# Designing an antibody Fv against a MaoC-like protein

An arginine in a loop, between a glutamine and the end of a strand, marks the site considered here on a bacterial MaoC-like domain-containing protein. Every structure and every effect on binding described below is computed, not measured.

Target: MNGMSKQVYYEDIQIGYTLPVLIKHPTPRQLVMWAGASGEFSEMHYDKDFALRMGFPGIIVHGMLMASFLAQLITNWMGECGNLKKIKTVNRQFVLVDQEIYCNGKVIEKYEKDNEHLIKFEIWVEDQKRERCVTGEAIVSLTSQEMN

Starting Fv: VH: QVQLQQSDAELVKPGASVKISCKASGYSFTEFNMHWVKQKPEQGLEWIGYIDPEDGEAKYNEKFKGKATLTADKSSSTAYMQLNSLTSEDSAVYFCKMDGFLYWGQGTTLTVSS VL: DIVMTQSQKFMSTSLGNRVSVTCKASQNVGSYLAWFQQKPGQSPKTLIYSASTRFSGVPDRFTGSGSGTDFTLTINNVQSEDLAEYFCQQNYSYPLTFGGGTKLEIK

Here is the predicted structure of the unmutated complex.
């Protein structure tokens, strides 16, 4: 009975709230699986000699795979009643395969639009040096717990 | 091998427009944003903006909004920068630059002369 | 905008010496700092990214250090081919901004 289900209401969220960190460890096998599923077969993600010739110190993780981890960070938190409306990311620095990475999010805005209760997150992926290798924003709609 | 090949130098009249190209090869064009940088002699480097070649969205330094327009053509792996309403202040070397600190194009010299 | 300041516009040294080029950010940029080398008539080339990580093919006599607001590019055992201008750039926030450059002369 791990993780009792918890409904996240709009009114419970404060600006500055930080999400629980999501820890990931992309492996060469995971990159191959991602390439097959996504169609992203650029050789720097699976051919070490090619990556070295491009100037990388080794095989690098797909930017879109890291974006998918940030989406997972949000969806794990928001629960069944939330809806991920938008996610946009920018790759800042590459991430080597087989390195532990840390997916983070912080609430930067709350607002209402078109009868939706929206939360805006700053999101980012950090490497082991705590450098933000991916940055971005996400917008989530949450259920309101109104008391009339 | 990664290469960013820019179009040839341009000599243009004030008030005209110019379109500078940057053809990418040796990597997947849509995986990295393409940046543009202005360099005037003795004035250093200024970031103009970037284009995301996957979706065509651009981000601009406020100083260059209205002056520069950034576009990309996936089918030819080519990024473009159009400069409008040219003045002598636009005379410079312009570089395209791959996102993530990786590679620079060879530069395109623009001379605006009456 | 984050202002990147390279206080030394010119530096002169002799072959084999050690030289340090400094760069100061007007606000904290973490390690989001790159160093570029530009030889006369050429485009810039990447030396260092993430403040301290050498780009592939860059000799180990080039080292980057610092974080936050104060950064240093150190060139050990200066060679004749190091005659160039050196720029820092922050990649922390838009607009991306460059230092004014430091020209290295070799006697």
């Amino acid at each position: 009975m791990n993780g009792m289900s918890k409904q996240v209401y709009y009114e419970d969220i404060q600006i500055g709230y930080t999400l629980p960190v999501l820890i990931k460890h992309p492996t060469p096998r995971q990159l191959v699986m991602w390439a097959g599923a996504s169609g992203e077969f650029s050789e720097m993600h699976y051919d070490k000699d090619f990556a070295l010739r491009m100037g990388f110190p080794g095989i690098i993780v797909h930017g879109m795979l890291m974006a998918s981890f940030l989406a997972q960070l949000i969806t794990n938190w928001m629960g069944e009643c939330g809806n991920l409306k938008k996610i946009k990311t920018v790759n800042r620095q590459f991430v080597l395969v087989d390195q532990e990475i840390y997916c983070n999010g912080k609430v930067i805005e709350k607002y209402e639009k078109d009868n939706e209760h929206l939360i805006k997150f700053e999101i980012w992926v950090e490497d082991q040096k705590r450098e933000r290798c991916v940055t971005g924003e996400a917008i989530v709609s949450l259920t309101s717990q109104e008391m009339n | 091998q990664v290469q960013l090949q820019q179009s040839d130098a341009e000599l243009v009249k004030p008030g005209a427009s110019v379109k500078i190209s940057c053809k990418a090869s040796g990597y997947s064009f849509t995986e990295f944003n393409m940046h543009w940088v202005k360099q005037k002699p003795e004035q250093g480097l200024e970031w103009i903006g970037y284009i995301d070649p996957e979706d065509g969205e651009a981000k601009y330094n406020e100083k260059f909004k209205g002056k520069a327009t950034l576009t990309a053509d996936k089918s030819s792996s080519t990024a473009y920068m159009q400069l409008n309403s040219l003045t002598s202040e636009d005379s410079a070397v312009y570089f395209c630059k791959m996102d993530g600190f990786l590679y620079w194009g060879q530069g395109t010299t623009l001379t605006v002369s009456s | 905008d984050i202002v990147m300041t390279q206080s030394q516009k010119f530096m002169s040294t002799s072959l084999g010496n050690r030289v340090s080029v400094t760069c100061k950010a007007s606000q904290n940029v973490g390690s989001y700092l790159a160093w570029f080398q530009q030889k006369p008539g050429q485009s810039p080339k990447t030396l260092i990214y993430s403040a301290s990580t050498r780009f592939s093919g860059v000799p180990d006599r080039f080292t980057g250090s610092g974080s936050g607001t104060d950064f240093t590019l150190t060139i050990n055992n200066v060679q004749s081919e190091d005659l160039a201008e050196y720029f820092c750039q922050q990649n922390y926030s838009y607009p991306l901004t460059f230092g004014g450059g430091t020209k290295l002369e070799i006697k």

Binder residues are marked HC (heavy chain) or LC (light chain) and numbered sequentially along each chain; unmarked residues belong to the target. Each variant is built on the incumbent, the best design so far, and compared with it.

## Variant 1

LC Tyr32→Lys is predicted to improve binding. In CDR-L1, the tyrosine lies against Arg92, Glu131 and Arg132. Lysine gives up that ring packing, keeps the hydrogen bond to the Arg132 backbone and adds one to Gln93. A flexible donor may suit this polar patch. The lysine is carried forward.

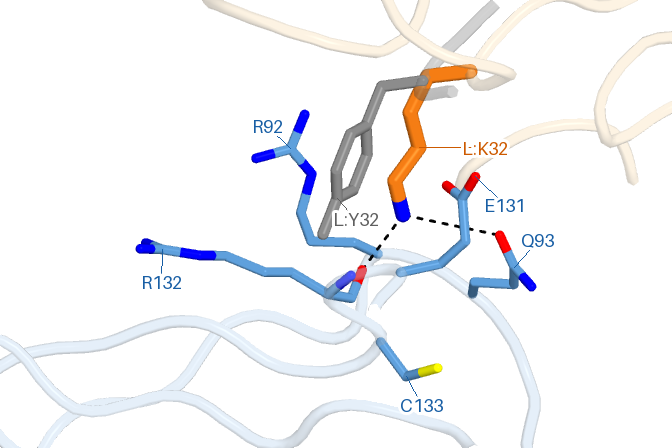
LC Tyr32→Lys near Arg92, Gln93, Glu131 and Arg132, with the old side chain gray, the new one orange and the target blue. Dashes in these pictures mark polar contacts in a single prediction; the discussion ignores those that don't recur across predictions.

## Variant 2

Predicted binding by the HC Asp55→Asn + HC Leu102→Ile variant trails that of the incumbent. Before mutation, the CDR-H2 aspartate forms a salt bridge with Lys88 and the CDR-H3 leucine rests on Phe56. The variant cannot be placed reliably on the target, so contacts cannot explain the decline.

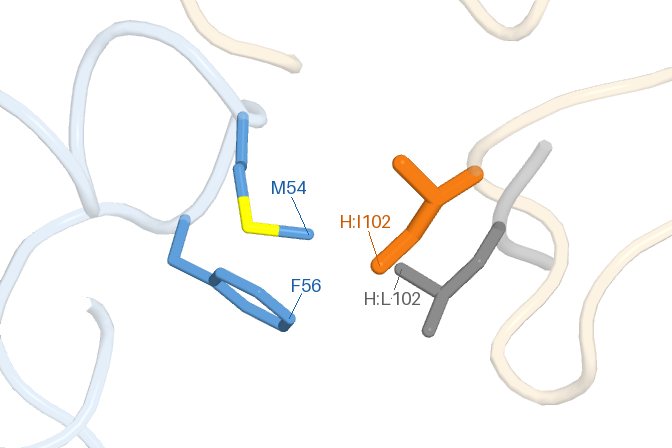
HC Leu102→Ile near Met54 and Phe56.

## Variant 3

HC Gly100→Glu + LC Ser52→Asn on the target: a large predicted improvement. Neither original residue makes a lasting contact. The CDR-H3 glutamate now lies along Arg92 and forms a salt bridge with it, while the CDR-L2 asparagine grazes Lys129. The charge pair is the likelier cause, although it is not tested alone. Both mutations are kept.

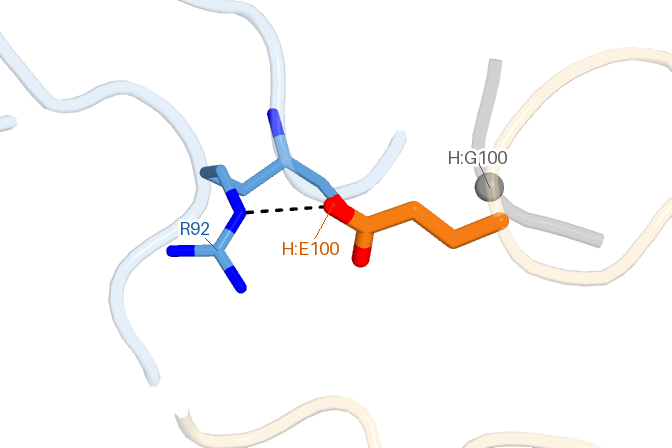
HC Gly100→Glu beside Arg92.

## Variant 4

For HC Leu102→Ile + LC Phe55→Leu + LC Ser93→Asp, the predicted call is better. Isoleucine preserves the packing against Phe56, the CDR-L2 leucine only brushes Gly55 and Phe94, and LC position 93 stays marginal to Arg92. The gain may be indirect: LC Tyr49 now meets Gln93, and new hydrogen bonds reach Arg53 and Lys129. All three mutations are retained.

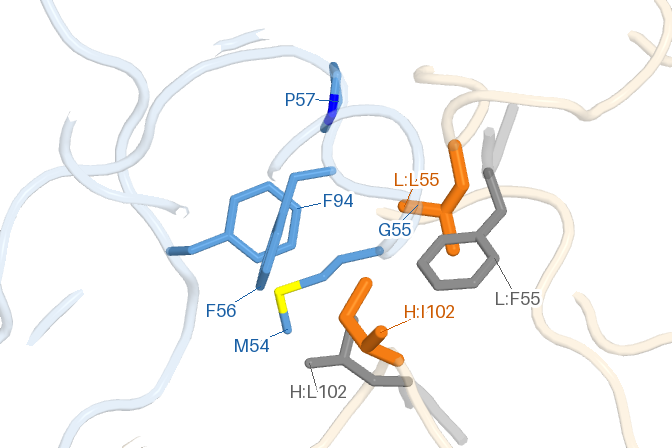
HC Leu102→Ile + LC Phe55→Leu near Gly55, Phe56 and Phe94.

## Variant 5

The HC Ser28→Asn + LC Tyr49→Arg variant is expected to engage the target far less strongly than the incumbent. HC position 28 skims Ser42 either way. The framework tyrosine spans Pro57, Gln93 and Phe94, whereas arginine retains only Phe94, suggesting that this surface favors a broad ring. HC Glu100 also loses its packing against Arg92.

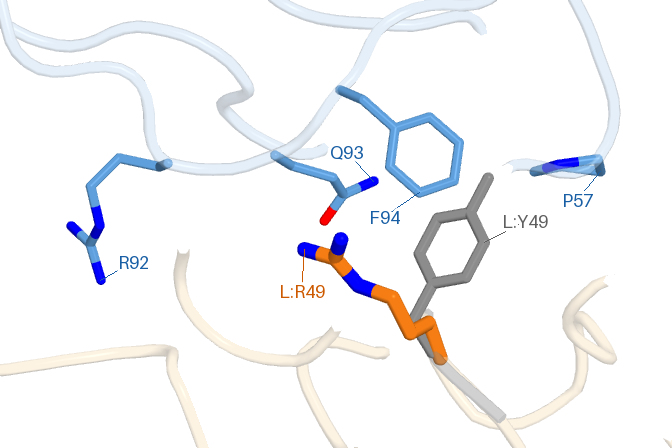
LC Tyr49→Arg near Pro57, Gln93 and Phe94.

## Variant 6

HC Asp99→Gly + LC Lys32→Asn is predicted to make essentially no difference to binding. Glycine removes a faint CDR-H3 contact with Asn91. The short asparagine loses the lysine's hydrogen bonds to Gln93 and Arg132. Meanwhile CDR-H1 trades contacts at Ser42 and His45 for others at Met44, Met54 and Gly63, perhaps compensating. The incumbent stays.

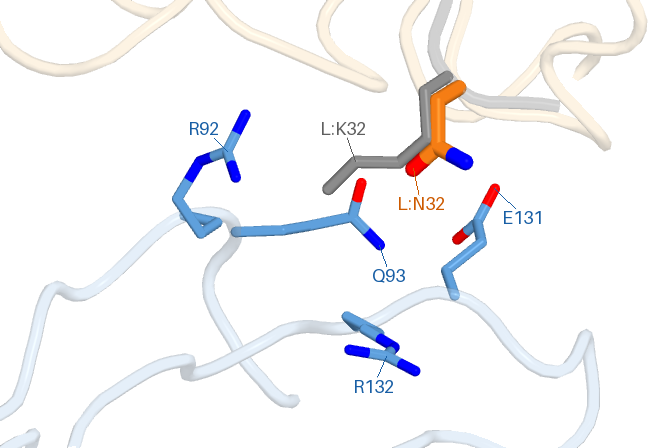
LC Lys32→Asn near Gln93, Glu131 and Arg132.

## Variant 7

Modelled binding by the HC Phe101→Glu + LC Ser50→Asn + LC Tyr94→Asp variant falls far below that of the incumbent. The first mutation removes packing against Gln93, and the second removes hydrogen bonds to Lys129. The third replaces a ring against Arg92 with a salt bridge, but HC Glu100 loses its own bridge to that arginine. A new charge pair need not be a net gain.

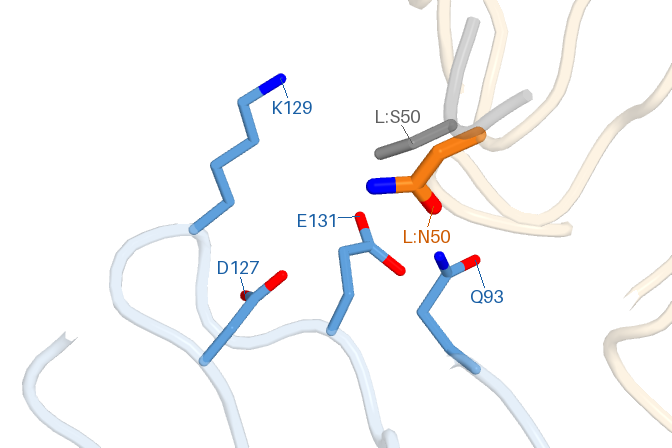
LC Ser50→Asn near Gln93, Asp127, Lys129 and Glu131.

## Variant 8

HC Tyr103→Phe + LC Lys32→Arg + LC Ser56→Tyr on the target: a predicted impairment. Phenylalanine still covers Met54 but lacks the hydroxyl that bonds to the Arg53 and Met54 backbone. Arginine gives up the Gln93 bond and, although it bonds to the Arg92 backbone, brings like charges together. In CDR-L2, tyrosine loses serine's bond to the Leu52 backbone. Any of these could contribute.

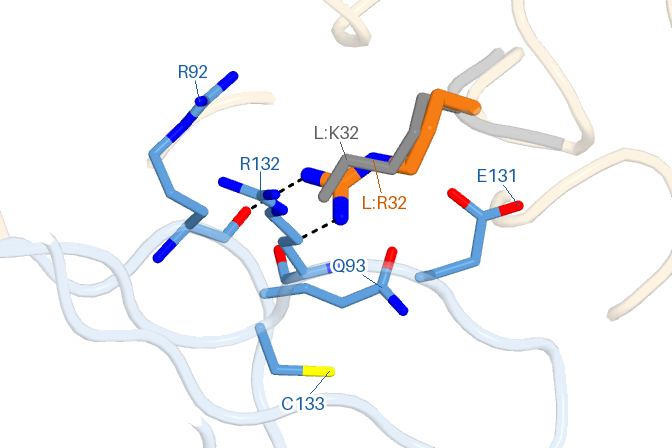
LC Lys32→Arg near Arg92, Gln93, Glu131 and Arg132.

## Variant 9

For HC Tyr50→Arg + HC Asp52→Asn, the computed call is no difference. In CDR-H2, arginine grazes Val90 as tyrosine does. The salt bridges from HC Asp52 and HC Asp55 to Lys88 disappear, while HC Glu57 settles against it. These bridges therefore seem replaceable. Neither mutation is kept.

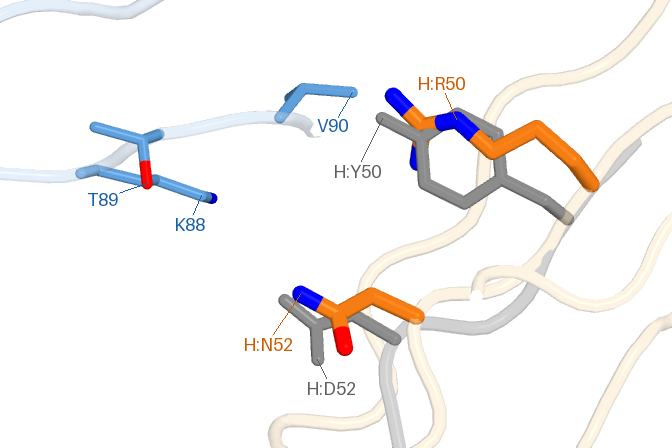
HC Tyr50→Arg + HC Asp52→Asn near Lys88, Thr89 and Val90.

## Variant 10

The LC Ser56→Gln + LC Tyr92→Glu variant is predicted to hold the target less strongly than the incumbent. Glutamine still lies against Leu52 and Gly55 but misses the Leu52 backbone bond, perhaps because it is too long. The CDR-L3 glutamate replaces a slight contact with Arg92 by a potentially repulsive approach to Glu131. LC Lys32 also releases Gln93.

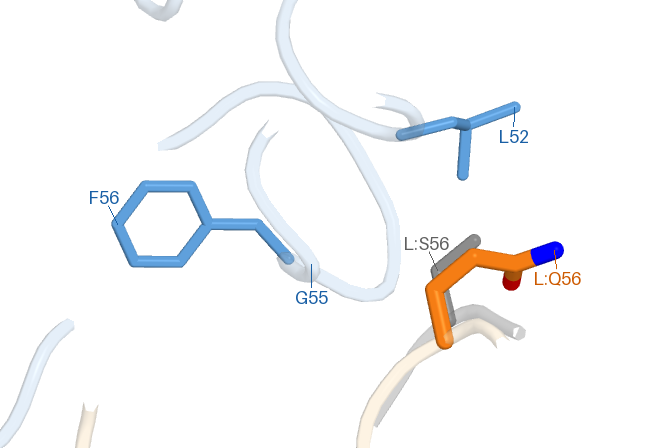
LC Ser56→Gln near Leu52, Gly55 and Phe56.

## Variant 11

HC Ser28→Lys + HC Asp99→Pro + LC Tyr94→Met is expected to impair binding severely. Lysine gains a salt bridge with Glu40, and proline remains marginal to Asn91. Methionine, however, loses the tyrosine's packing and hydrogen bond at Arg92, and the HC Glu100 salt bridge goes too. As in variant 7, this suggests that the tyrosine helps position the arginine.

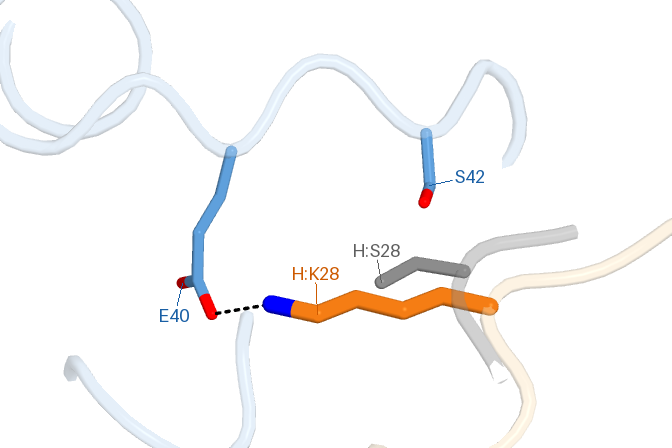
HC Ser28→Lys near Glu40 and Ser42.

## Variant 12

Predicted binding by the LC Gly30→Ser + LC Ser56→Pro variant lags behind that of the incumbent. The new CDR-L1 serine adds a hydrogen bond to Glu131. Proline contacts Gly55, Phe56 and Pro57 but, having neither hydroxyl nor backbone NH, forfeits the bonds to Leu52 and Gly55. That loss plausibly outweighs the gain.

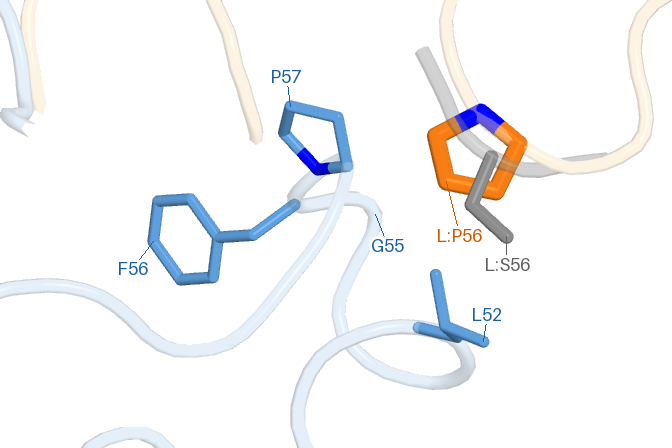
LC Ser56→Pro near Leu52, Gly55, Phe56 and Pro57.

## Variant 13

LC Lys32→Leu + LC Leu55→Phe on the target: a computed impairment. Leucine lies against Gln93 and Glu131, but its side chain cannot supply lysine's hydrogen bonds. The restored phenylalanine packs more fully against Gly55 and Phe94, yet LC Tyr49 loses Gln93. Added hydrophobic contact apparently fails to cover these losses.

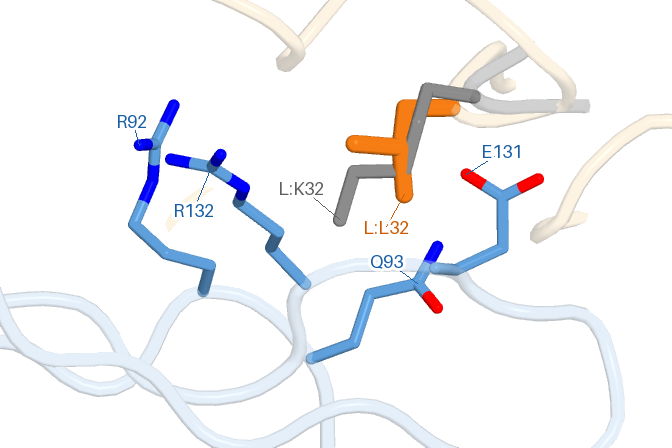
LC Lys32→Leu near Gln93, Glu131 and Arg132.

## Variant 14

For HC Gly26→Asn + HC Tyr27→Phe, the predicted call is no difference. Asparagine skims Phe50 as glycine does, and phenylalanine just reaches Met54, where tyrosine has no lasting contact. Such glancing CDR-H1 contacts probably contribute little. The incumbent stays.

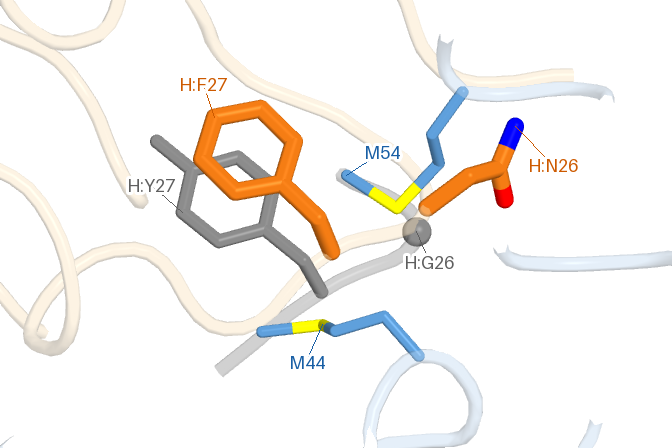
HC Gly26→Asn + HC Tyr27→Phe near Met44 and Met54.

## Variant 15

The HC Tyr27→Thr + LC Tyr49→Asp + LC Ser50→Arg variant is expected to engage the target less strongly than the incumbent. Threonine only brushes Met44 and Met54. Arginine gains a salt bridge with Asp127 and a bond to the Phe94 backbone, but loses serine's side-chain bond to Lys129. Aspartate bonds to Gln93 while abandoning Pro57. As in variant 5, the missing ring may be costly.

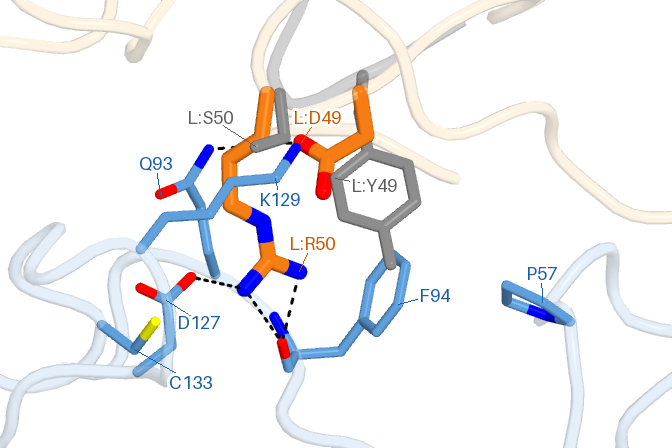
LC Tyr49→Asp + LC Ser50→Arg near Pro57, Gln93, Phe94, Asp127 and Lys129.

## Variant 16

HC Asn33→Pro + HC Asp99→Gly is predicted to improve binding. In CDR-H1, proline grazes Val90 and Asn91, where asparagine reaches only Val90. Glycine again gives up its predecessor's faint contact. As in variant 6, which shares this glycine, HC Tyr27 gains Met54, and HC Glu31 gains Met44 and the Gly63 backbone. The benefit may come from reseating CDR-H1. Both mutations are carried forward.

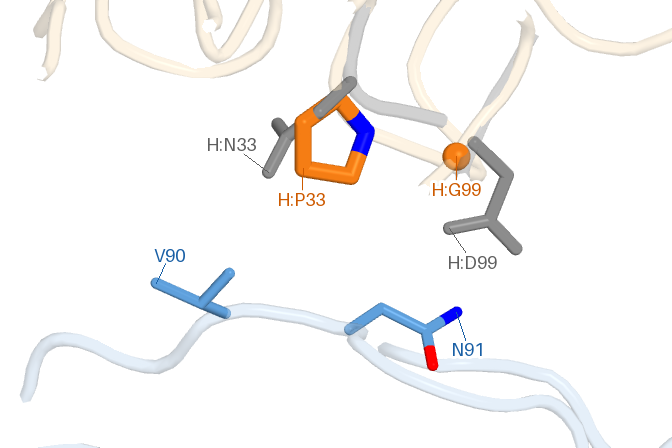
HC Asn33→Pro + HC Asp99→Gly near Val90 and Asn91.

## Variant 17

Computed binding by the HC Phe101→Tyr + LC Ser56→Gly variant trails that of the incumbent. Tyrosine preserves the ring contacts with Gln93 and Phe94. Glycine keeps the backbone bond to Gly55 but loses serine's packing and its bond to Leu52, making it the likelier culprit.

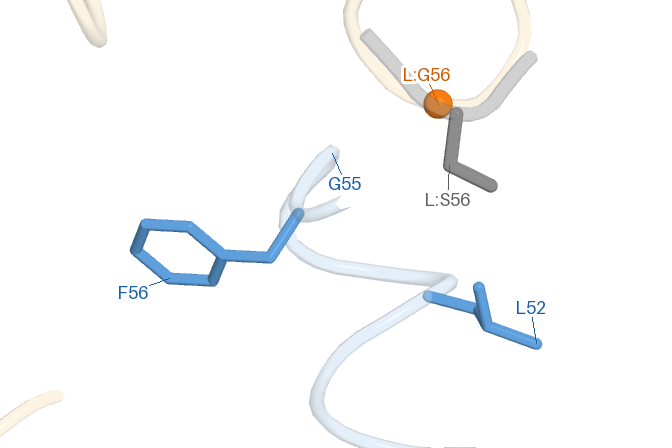
LC Ser56→Gly near Leu52, Gly55 and Phe56.

## What the target favors

Variant 16 is the best design, with a confidently modelled interface and predicted binding far better than at the start. It carries HC Pro33, Gly99, Glu100 and Ile102, together with LC Lys32, Asn52, Leu55 and Asp93.

Final Fv: VH: QVQLQQSDAELVKPGASVKISCKASGYSFTEFPMHWVKQKPEQGLEWIGYIDPEDGEAKYNEKFKGKATLTADKSSSTAYMQLNSLTSEDSAVYFCKMGEFIYWGQGTTLTVSS VL: DIVMTQSQKFMSTSLGNRVSVTCKASQNVGSKLAWFQQKPGQSPKTLIYSANTRLSGVPDRFTGSGSGTDFTLTINNVQSEDLAEYFCQQNYDYPLTFGGGTKLEIK

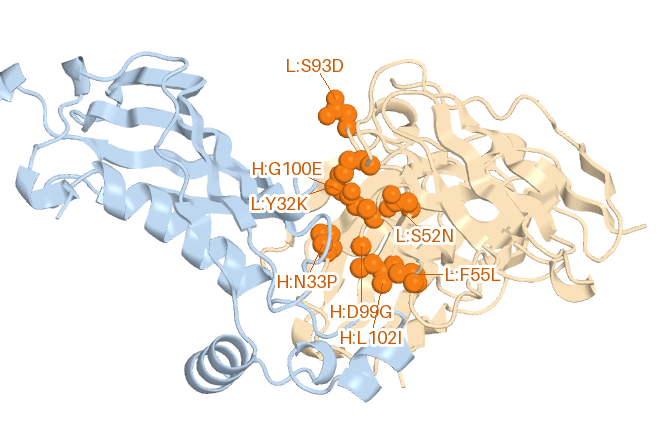
The final complex, with the target pale blue, the binder pale orange and side chains that differ from the start as orange spheres.

Most mutations are tested in groups, so individual preferences are inferences. The predictions favor holding Arg92 with an acid at HC 100 and a tyrosine at LC 94. They favor aromatic rings at LC 49 and HC 101 over Gln93 and Phe94, and a hydrophobic side chain at HC 102 against Phe56.

At LC 32, lysine bridges Gln93 and the Arg132 backbone, although asparagine is tolerated alongside HC Gly99. Serine suits LC 50, beside Lys129, and especially LC 56, where every replacement loses the Leu52 backbone bond and belongs to a variant predicted to be weaker.

The predictions discourage trading the interface rings for charged side chains, even when a salt bridge results, and placing like charges beside Arg92 or Glu131. HC 26, 27, 50 and 52 appear more forgiving.